# A minibinder against RecU: review of the interface

The target is RecU, a Holliday junction resolvase from Bacillaceae, and the binder is a 70-residue miniprotein. All structures and effects described here come from structure prediction, and no binding has been measured.

Target sequence: MTVSYGKRGMALEQGIIHTNSTYRAQGIAIVDKIPTPWRVYYDKRSNRSQATPLEKSTVDFSGTIRGGRSIHFEAKSTQNKTSFPLKNVSDHQVDYLSYVHCLGAISFFIIEFETLNERYLVPIDFIVACWERMKQGGRKSIAINELRENSWLIPTTNVYCDYLSIVFKHLWE

Starting design: EEKLIVILKYSNGVTLKIYKEDGKYFAKTSLDPYERYPASEENGIYFVYDENGKKFELPGPEVVEEIKKQ

Predicted starting complex, target first:
């Protein structure tokens, strides 16, 4: 199977945005993409606009699902066929998702292996375990077999990335 | 394959890095090393684009260090 060579992370993000619009139309969830936080400065004298990056306080996707429970997640894609590099993750993302999980929210990563056309819903507790392993000098990636054993393959249904089917089946408790 | 061109460090602790890959520019921040933000270069000046396509010049105020690679 030949995978298109475009911007893979953009394709995943757009697929999730489209999936989220379908969930909203079905009345089962409102999940939003959190915008890029730039501080913009306008200089009237020169008519120039400049940007400075602001610290983001949340993660890329947040919302509420049927039943009133909050949901928070990040989505990452890799072209590697055998592992997901943890260099694509930040302390902020792990800390935020772990914290909201402790408050009772549903939180996870979606990891896509682009060339395999496979997407995994990865529980935050497993991400934390891999993150701590790396911090202690261990492996700096998550092997795909580890994902297959500790996370769930997300189906493509009437939507590109039907992650709520996994949430309702495995994470709702 | 992505080539690091510029590192911008800001007083709020965020680092912004500008890369070039296949003739296109993009930016990353230290807050998410995966996320790519659209960028461009015109006459030695770099720009970043928001999700509405609005263009903003870099570096903005509060930059405390600029490191140009090569």
């Amino acid at each position: 199977m030949t995978v298109s060579y475009g911007k893979r992370g953009m394709a995943l993000e757009q697929g999730i945005i489209h999936t989220n619009s379908t969930y909203r139309a079905q009345g089962i969830a409102i999940v939003d993409k959190i915008p890029t936080p730039w501080r913009v400065y306008y200089d009237k004298r020169s008519n120039r606009s400049q940007a400075t990056p602001l610290e983001k306080s949340t993660v890329d996707f947040s919302g509420t699902i049927r039943g009133g429970r909050s949901i928070h997640f990040e989505a990452k894609s890799t072209q590697n066929k055998t592992s997901f590099p943890l260099k694509n993750v930040s302390d902020h993302q792990v800390d935020y998702l772990s914290y909201v999980h402790c408050l009772g929210a549903i939180s996870f990563f979606i990891i896509e292996f682009e060339t395999l056309n496979e997407r995994y819903l990865v529980p935050i507790d497993f991400i934390v375990a891999c993150w701590e392993r790396m911090k202690q000098g261990g492996r700096k990636s998550i092997a795909i077999n580890e994902l297959r054993e500790n996370s769930w393959l997300i189906p493509t249904t009437n939507v590109y990335c039907d992650y709520l089917s996994i949430v309702f089946k495995h994470l709702w408790e | 394959e992505e080539k690091l061109i510029v590192i911008l460090k800001y007083s709020n602790g965020v680092t912004l890095k500008i890369y070039k890959e296949d003739g296109k520019y993009f930016a990353k921040t230290s807050l998410d090393p995966y996320e790519r933000y659209p960028a461009s270069e015109e006459n030695g000046i770099y720009f970043v684009y928001d999700e509405n396509g609005k263009k903003f010049e870099l570096p903005g105020p509060e930059v405390v260090e600029e490191i140009k690679k090569q």

In the starting design, binder Y10, V14, L16, Y37 and V48 cover a target surface that includes W38 and P53. Binder E57 pairs backbone to backbone with target S49 and A51 and forms a salt bridge with target R48, while binder F56 rests against target V40. The binder's central loop, around residues 31 to 35, reaches the mixed charges of target E13, K56, D60 and K76. Each variant is made from the working design, the best so far, and compared with it.

## The central loop and the following strand

S30->A/Y34->Q/E51->T is predicted to weaken binding. The variant has no reliable placement on the target, so its contacts cannot be read. Binder Y34 originally lies against target K76, S77 and N88, E51 meets target P35, and S30 only grazes target S90. Losing the ring may matter, but the edits cannot be separated.

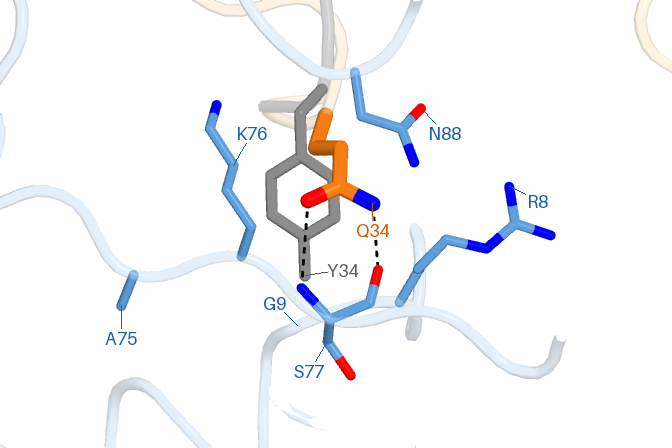
Y34->Q near target K76, S77 and N88, with the old side chain gray, the new one orange and target residues blue. Here and below, any dashes link polar atoms that lie close in one sampled model; the text counts only contacts that most of the models share.

P33->Q scores below the working design, also with an uncertain pose. The proline sits against target N88 and V89 and restricts the backbone, so a flexible glutamine may leave this version of the loop poorly organized.

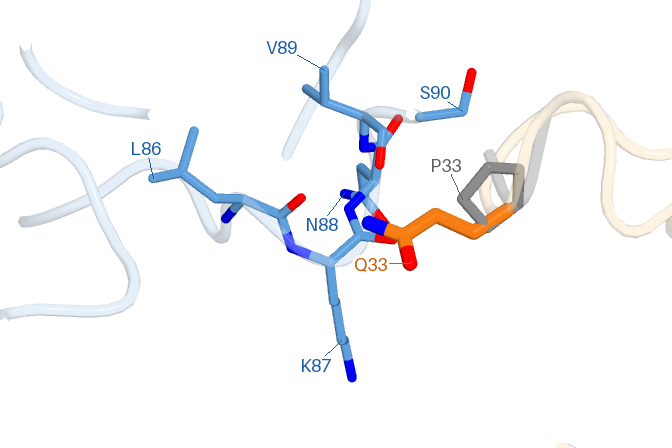
P33->Q near target N88 and V89, with the variant laid onto the earlier pose.

With D32->H/E62->L, predicted affinity decreases and the binding mode is unresolved. Binder D32 lies near the acidic target D60 and E74, but it also forms a salt bridge with K76 and a hydrogen bond with Q93. Leucine cannot reproduce the hydrogen bond from binder E62 to target Y41. Either edit could be responsible.

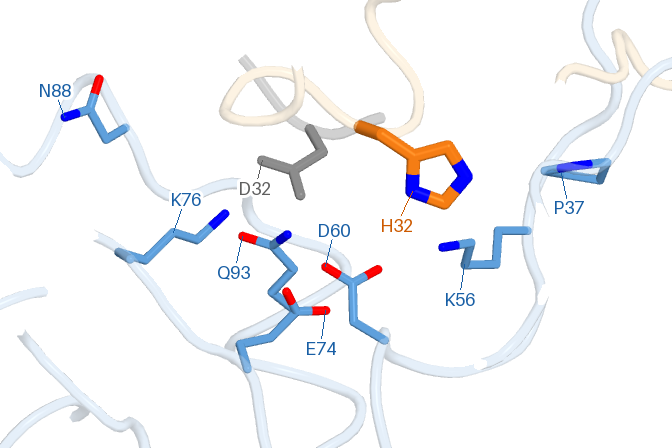
D32->H among target D60, E74, K76 and Q93, with the variant laid onto the earlier pose.

Y37->H is predicted to strengthen binding and becomes the working design. Both rings lie against target T36 and W38, so the contacts do not explain the gain. The smaller histidine may simply fit more comfortably.

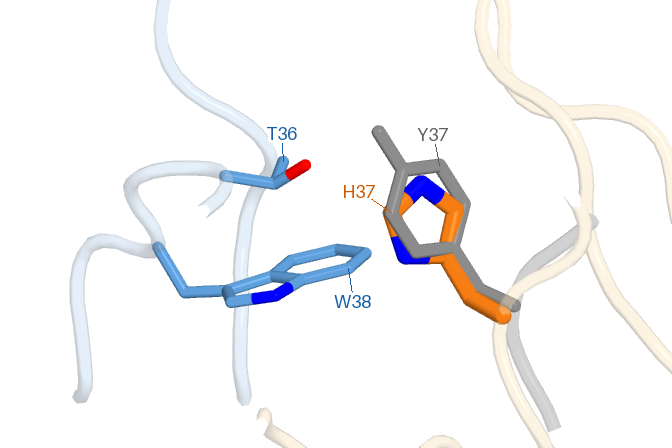
Y37->H beside target T36 and W38.

L31->D/P33->Q/Y34->I scores far above the working design, and all three edits are carried forward. Where leucine lay against target E55 and K56, binder D31 hydrogen-bonds to the K56 backbone and touches H92. Binder Q33 hydrogen-bonds to target K76. Binder I34 leaves the tyrosine's site by target S77 and N88 and settles among L12, E13, D60 and A75. Binder D32 trades its salt bridge with target K76 for one with K33 and gains a hydrogen bond to T36.

The loop appears to have reseated as a unit, and no single edit can take the credit. P33->Q scores poorly alone, so its effect probably depends on its surroundings.

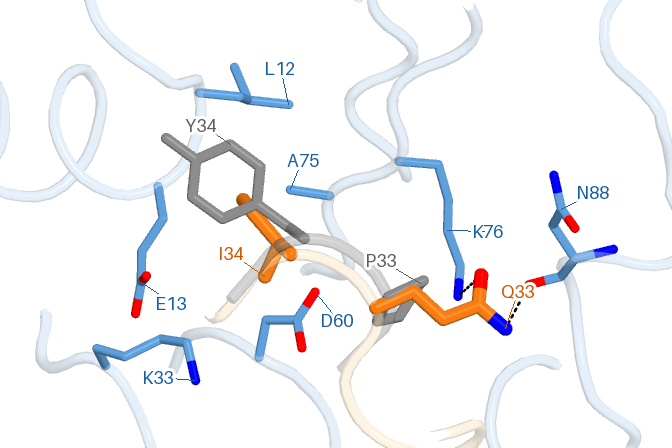
Y34->I and P33->Q near target L12, E13, A75 and K76, with the old binder laid onto the new pose.

## Around the target's P53 to K56 segment

Predicted affinity decreases sharply with Y10->R/V14->A/D31->Y, and no dependable pose emerges. In the working design, binder Y10 and V14 both cover target P53. Introducing a charge and a shorter side chain plausibly spoils that nonpolar contact, while tyrosine may be too bulky for the aspartate's place by target K56.

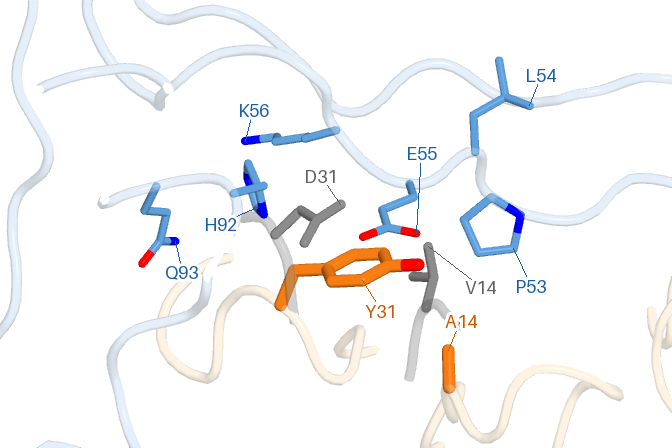
D31->Y and V14->A along target P53, E55 and K56.

L16->I/D31->S falls far below the working design. Binder residue 16 moves from target W38 to P53, and S31 hydrogen-bonds to the backbone of target L54 instead of K56. Binder Y10 and N12 both lose hold of target P53, suggesting a disturbance beyond the edited positions.

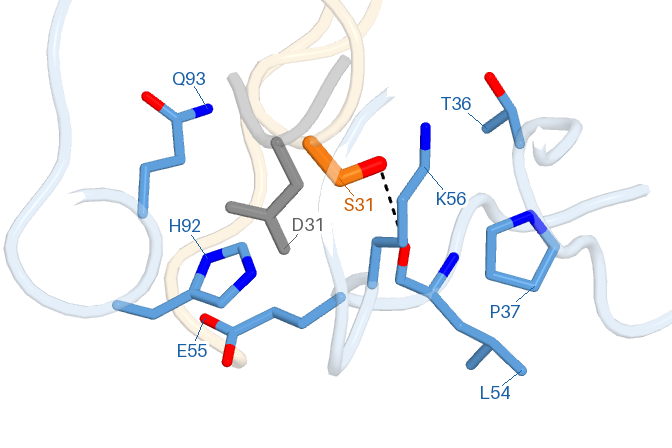
D31->S near target L54, E55 and K56.

D31->V alone is predicted to weaken binding. Valine touches target T36, E55 and K56, but its side chain cannot hydrogen-bond to the K56 backbone, and the H92 contact disappears. Binder D32 also loses its bond to target T36. The aspartate's polar contact therefore seems to help position the loop.

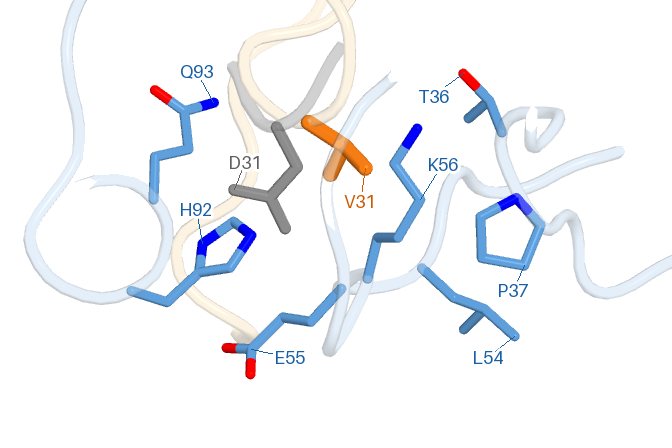
D31->V near target T36, K56 and H92.

## The pocket by target A75 and neighboring contacts

Q33->E/I34->F brings a large decrease in predicted affinity. Binder E33 makes no lasting contact, although the glutamine's partner, target K76, has a complementary charge. Binder F34 keeps target L12, E13 and A75 but leaves D60 for G9 and K76. Binder D32 ends up near the like charge of target E13, so the larger ring may be displacing the loop.

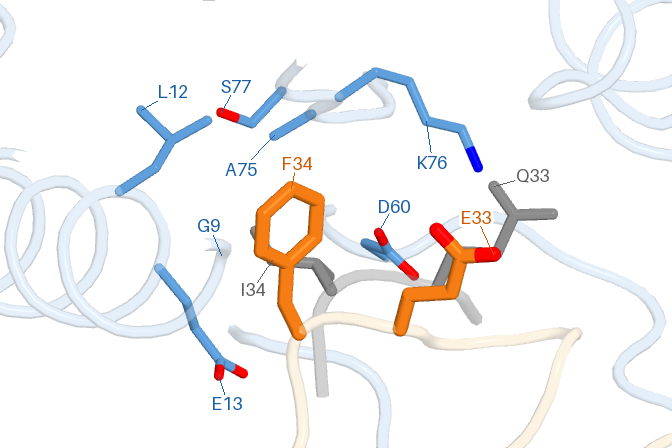
I34->F and Q33->E near target L12, E13, A75 and K76.

D31->A/H37->W also scores far below the working design. Alanine only brushes the target and loses the bond to its K56 backbone. Tryptophan retains target W38 but gives up T36, to which binder H37 hydrogen-bonds in the working design. Both lost polar contacts could contribute.

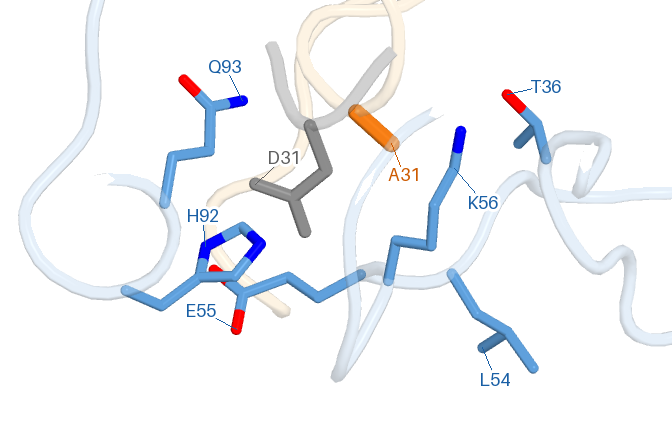
D31->A near target E55, K56 and H92.

L16->F/D31->S/E35->Y is predicted to weaken binding greatly, and the model cannot place it with confidence. Besides altering the contacts with target W38 and K56, it removes binder E35, which forms a salt bridge with target K33 and hydrogen-bonds to T36. Tyrosine cannot supply that charge pairing.

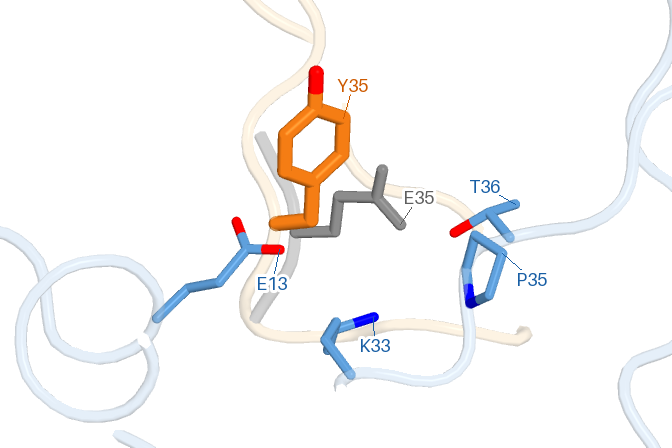
E35->Y near target K33 and T36, with the variant laid onto the earlier pose.

Predicted affinity decreases with Q33->M/R36->H. Methionine loses the glutamine's hydrogen bond to target K76 and makes only glancing contact. Binder H36 reaches target G9 and M10, whereas the arginine just skimmed E13. Binder D31 also releases target K56, which may outweigh the added contact.

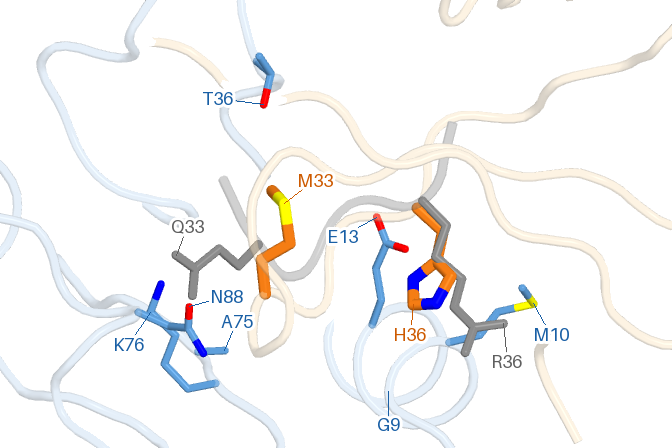
R36->H and Q33->M near target G9, M10 and K76.

## The rim and the strand face

E1->Q leaves predicted affinity essentially unchanged and is not adopted. The binder's terminal glutamate has only a marginal contact with target R8, and glutamine has no persistent one, so little seems to be at stake here.

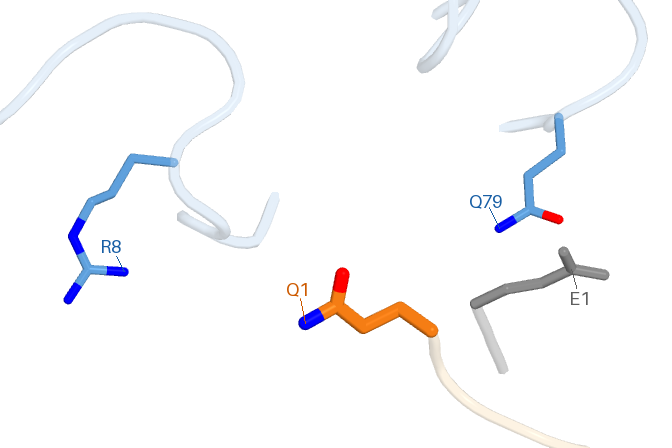
E1->Q near target R8 and Q79.

L16->F/E21->R/D22->E scores far below the working design. Binder F16 touches target P53 as well as W38, and residue 22 stays clear of the target. The charge reversal at binder position 21 swaps a salt bridge with target R8 for one with E114, bringing binder E2 near that same acid. Binder T29 and D32 both lose target T36, perhaps because the binder shifts.

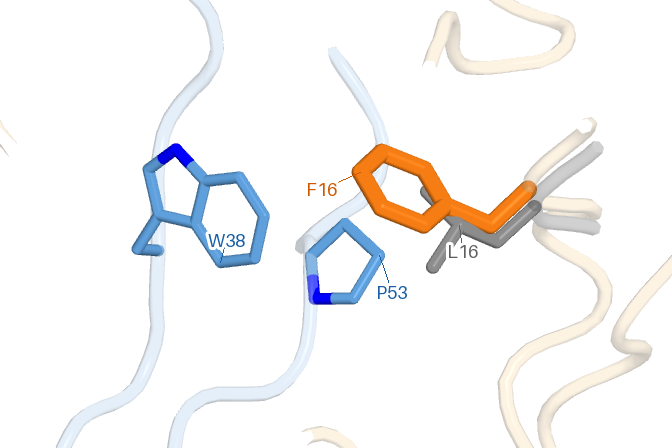
L16->F beside target W38 and P53.

I34->R/F56->M/P59->S is predicted to weaken binding substantially and yields no trustworthy pose. Arginine brings a long, charged side chain to the isoleucine's site by target L12 and A75. Methionine removes the ring lying over target V40, S49, Q50 and A51, and serine replaces the proline against T52. Their separate effects are unknown.

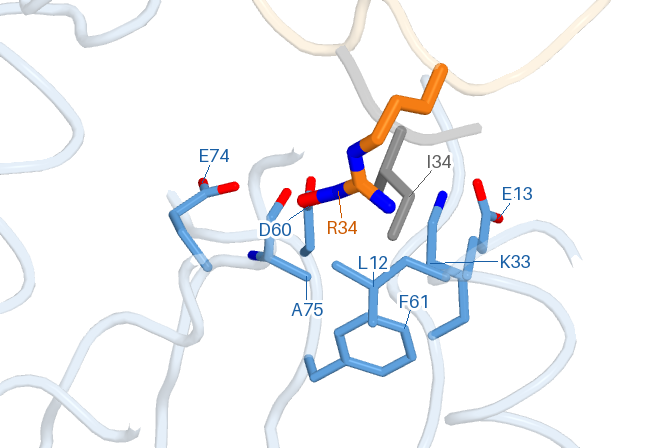
I34->R among target L12, E13, D60 and A75.

With D31->Q/I34->F/P59->V, predicted affinity decreases steeply. Binder Q31 keeps the hydrogen bond to the target K56 backbone, so that bond alone is not enough. Binder V59 gains contacts with target Y41, Q50 and A51. However, F34 again leaves target D60 for K76, and binder D32 again approaches target E13, supporting the inference that phenylalanine distorts the loop's fit.

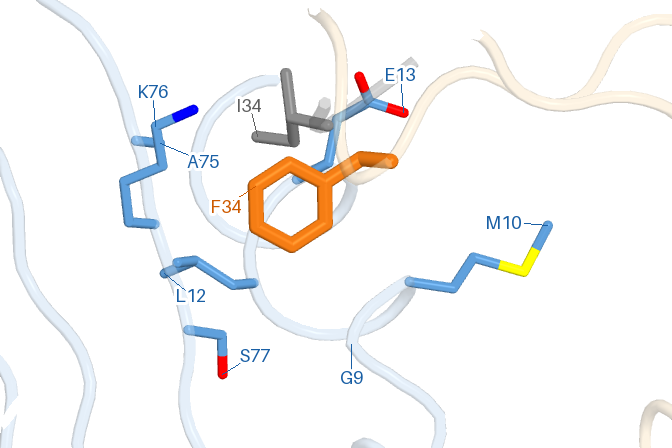
I34->F near target L12, A75, K76 and S77.

T29->S/P59->V scores above the working design and is carried forward. Both new side chains make only light contact: S29 with target T36 and P53, V59 with Q50. Their predecessors lay more firmly against target T36 and T52, respectively. Binder L16 regains target P53, which may reflect a small settling of the interface, but the contacts do not clearly explain the gain.

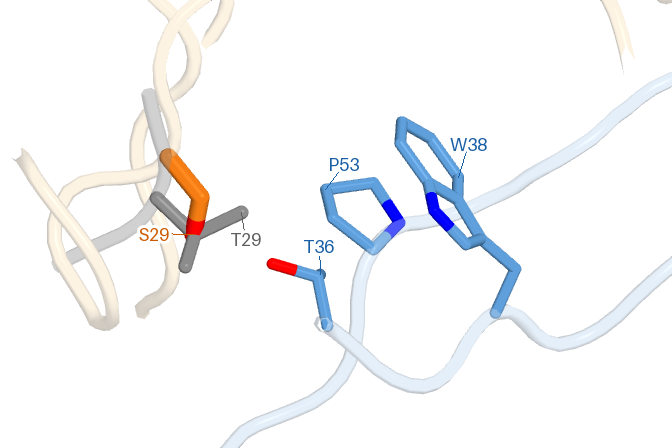
T29->S near target T36, W38 and P53.

## What the target favors

The best design carries T29->S/L31->D/P33->Q/Y34->I/Y37->H/P59->V. It scores far above the starting design, and its interface is predicted with confidence.

Final design: EEKLIVILKYSNGVTLKIYKEDGKYFAKSSDDQIERHPASEENGIYFVYDENGKKFELVGPEVVEEIKKQ

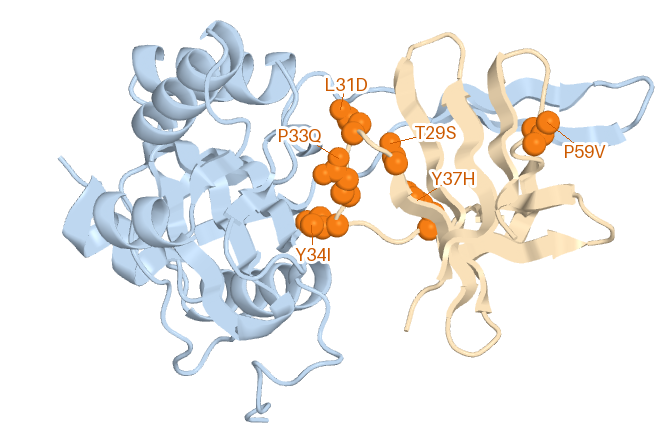
The whole final complex, with the target pale blue, the binder pale orange and side chains that differ from the start as orange spheres.

The predictions favor nonpolar cover over target W38 and P53, supplied by binder Y10, V14, L16, V48 and L58, with histidine at 37 beside target T36. Along the target's R48 to A51 strand, binder F56 provides an aromatic face and E57 provides backbone pairing and a salt bridge. Binder E62 pairs with target R39 and hydrogen-bonds to Y41 and T52. Apart from position 37, these preferences rest on modelled contacts and combined edits.

In the central loop, the predictions favor aspartate at binder 31 against the target K56 backbone, acids at 32 and 35 near target K33, and glutamine at 33 toward target K76. Position 34 suits a compact, branched hydrophobe, with isoleucine finally lying among target E13, K33, F61 and A75. These residues are best treated as a set.

The clearest thing to avoid is replacing binder D31, since every variant that does so scores lower, although only valine is tested alone. Phenylalanine or arginine at 34, phenylalanine or isoleucine at 16, and tryptophan at 37 appear only in combinations predicted to weaken binding greatly, so they warrant caution.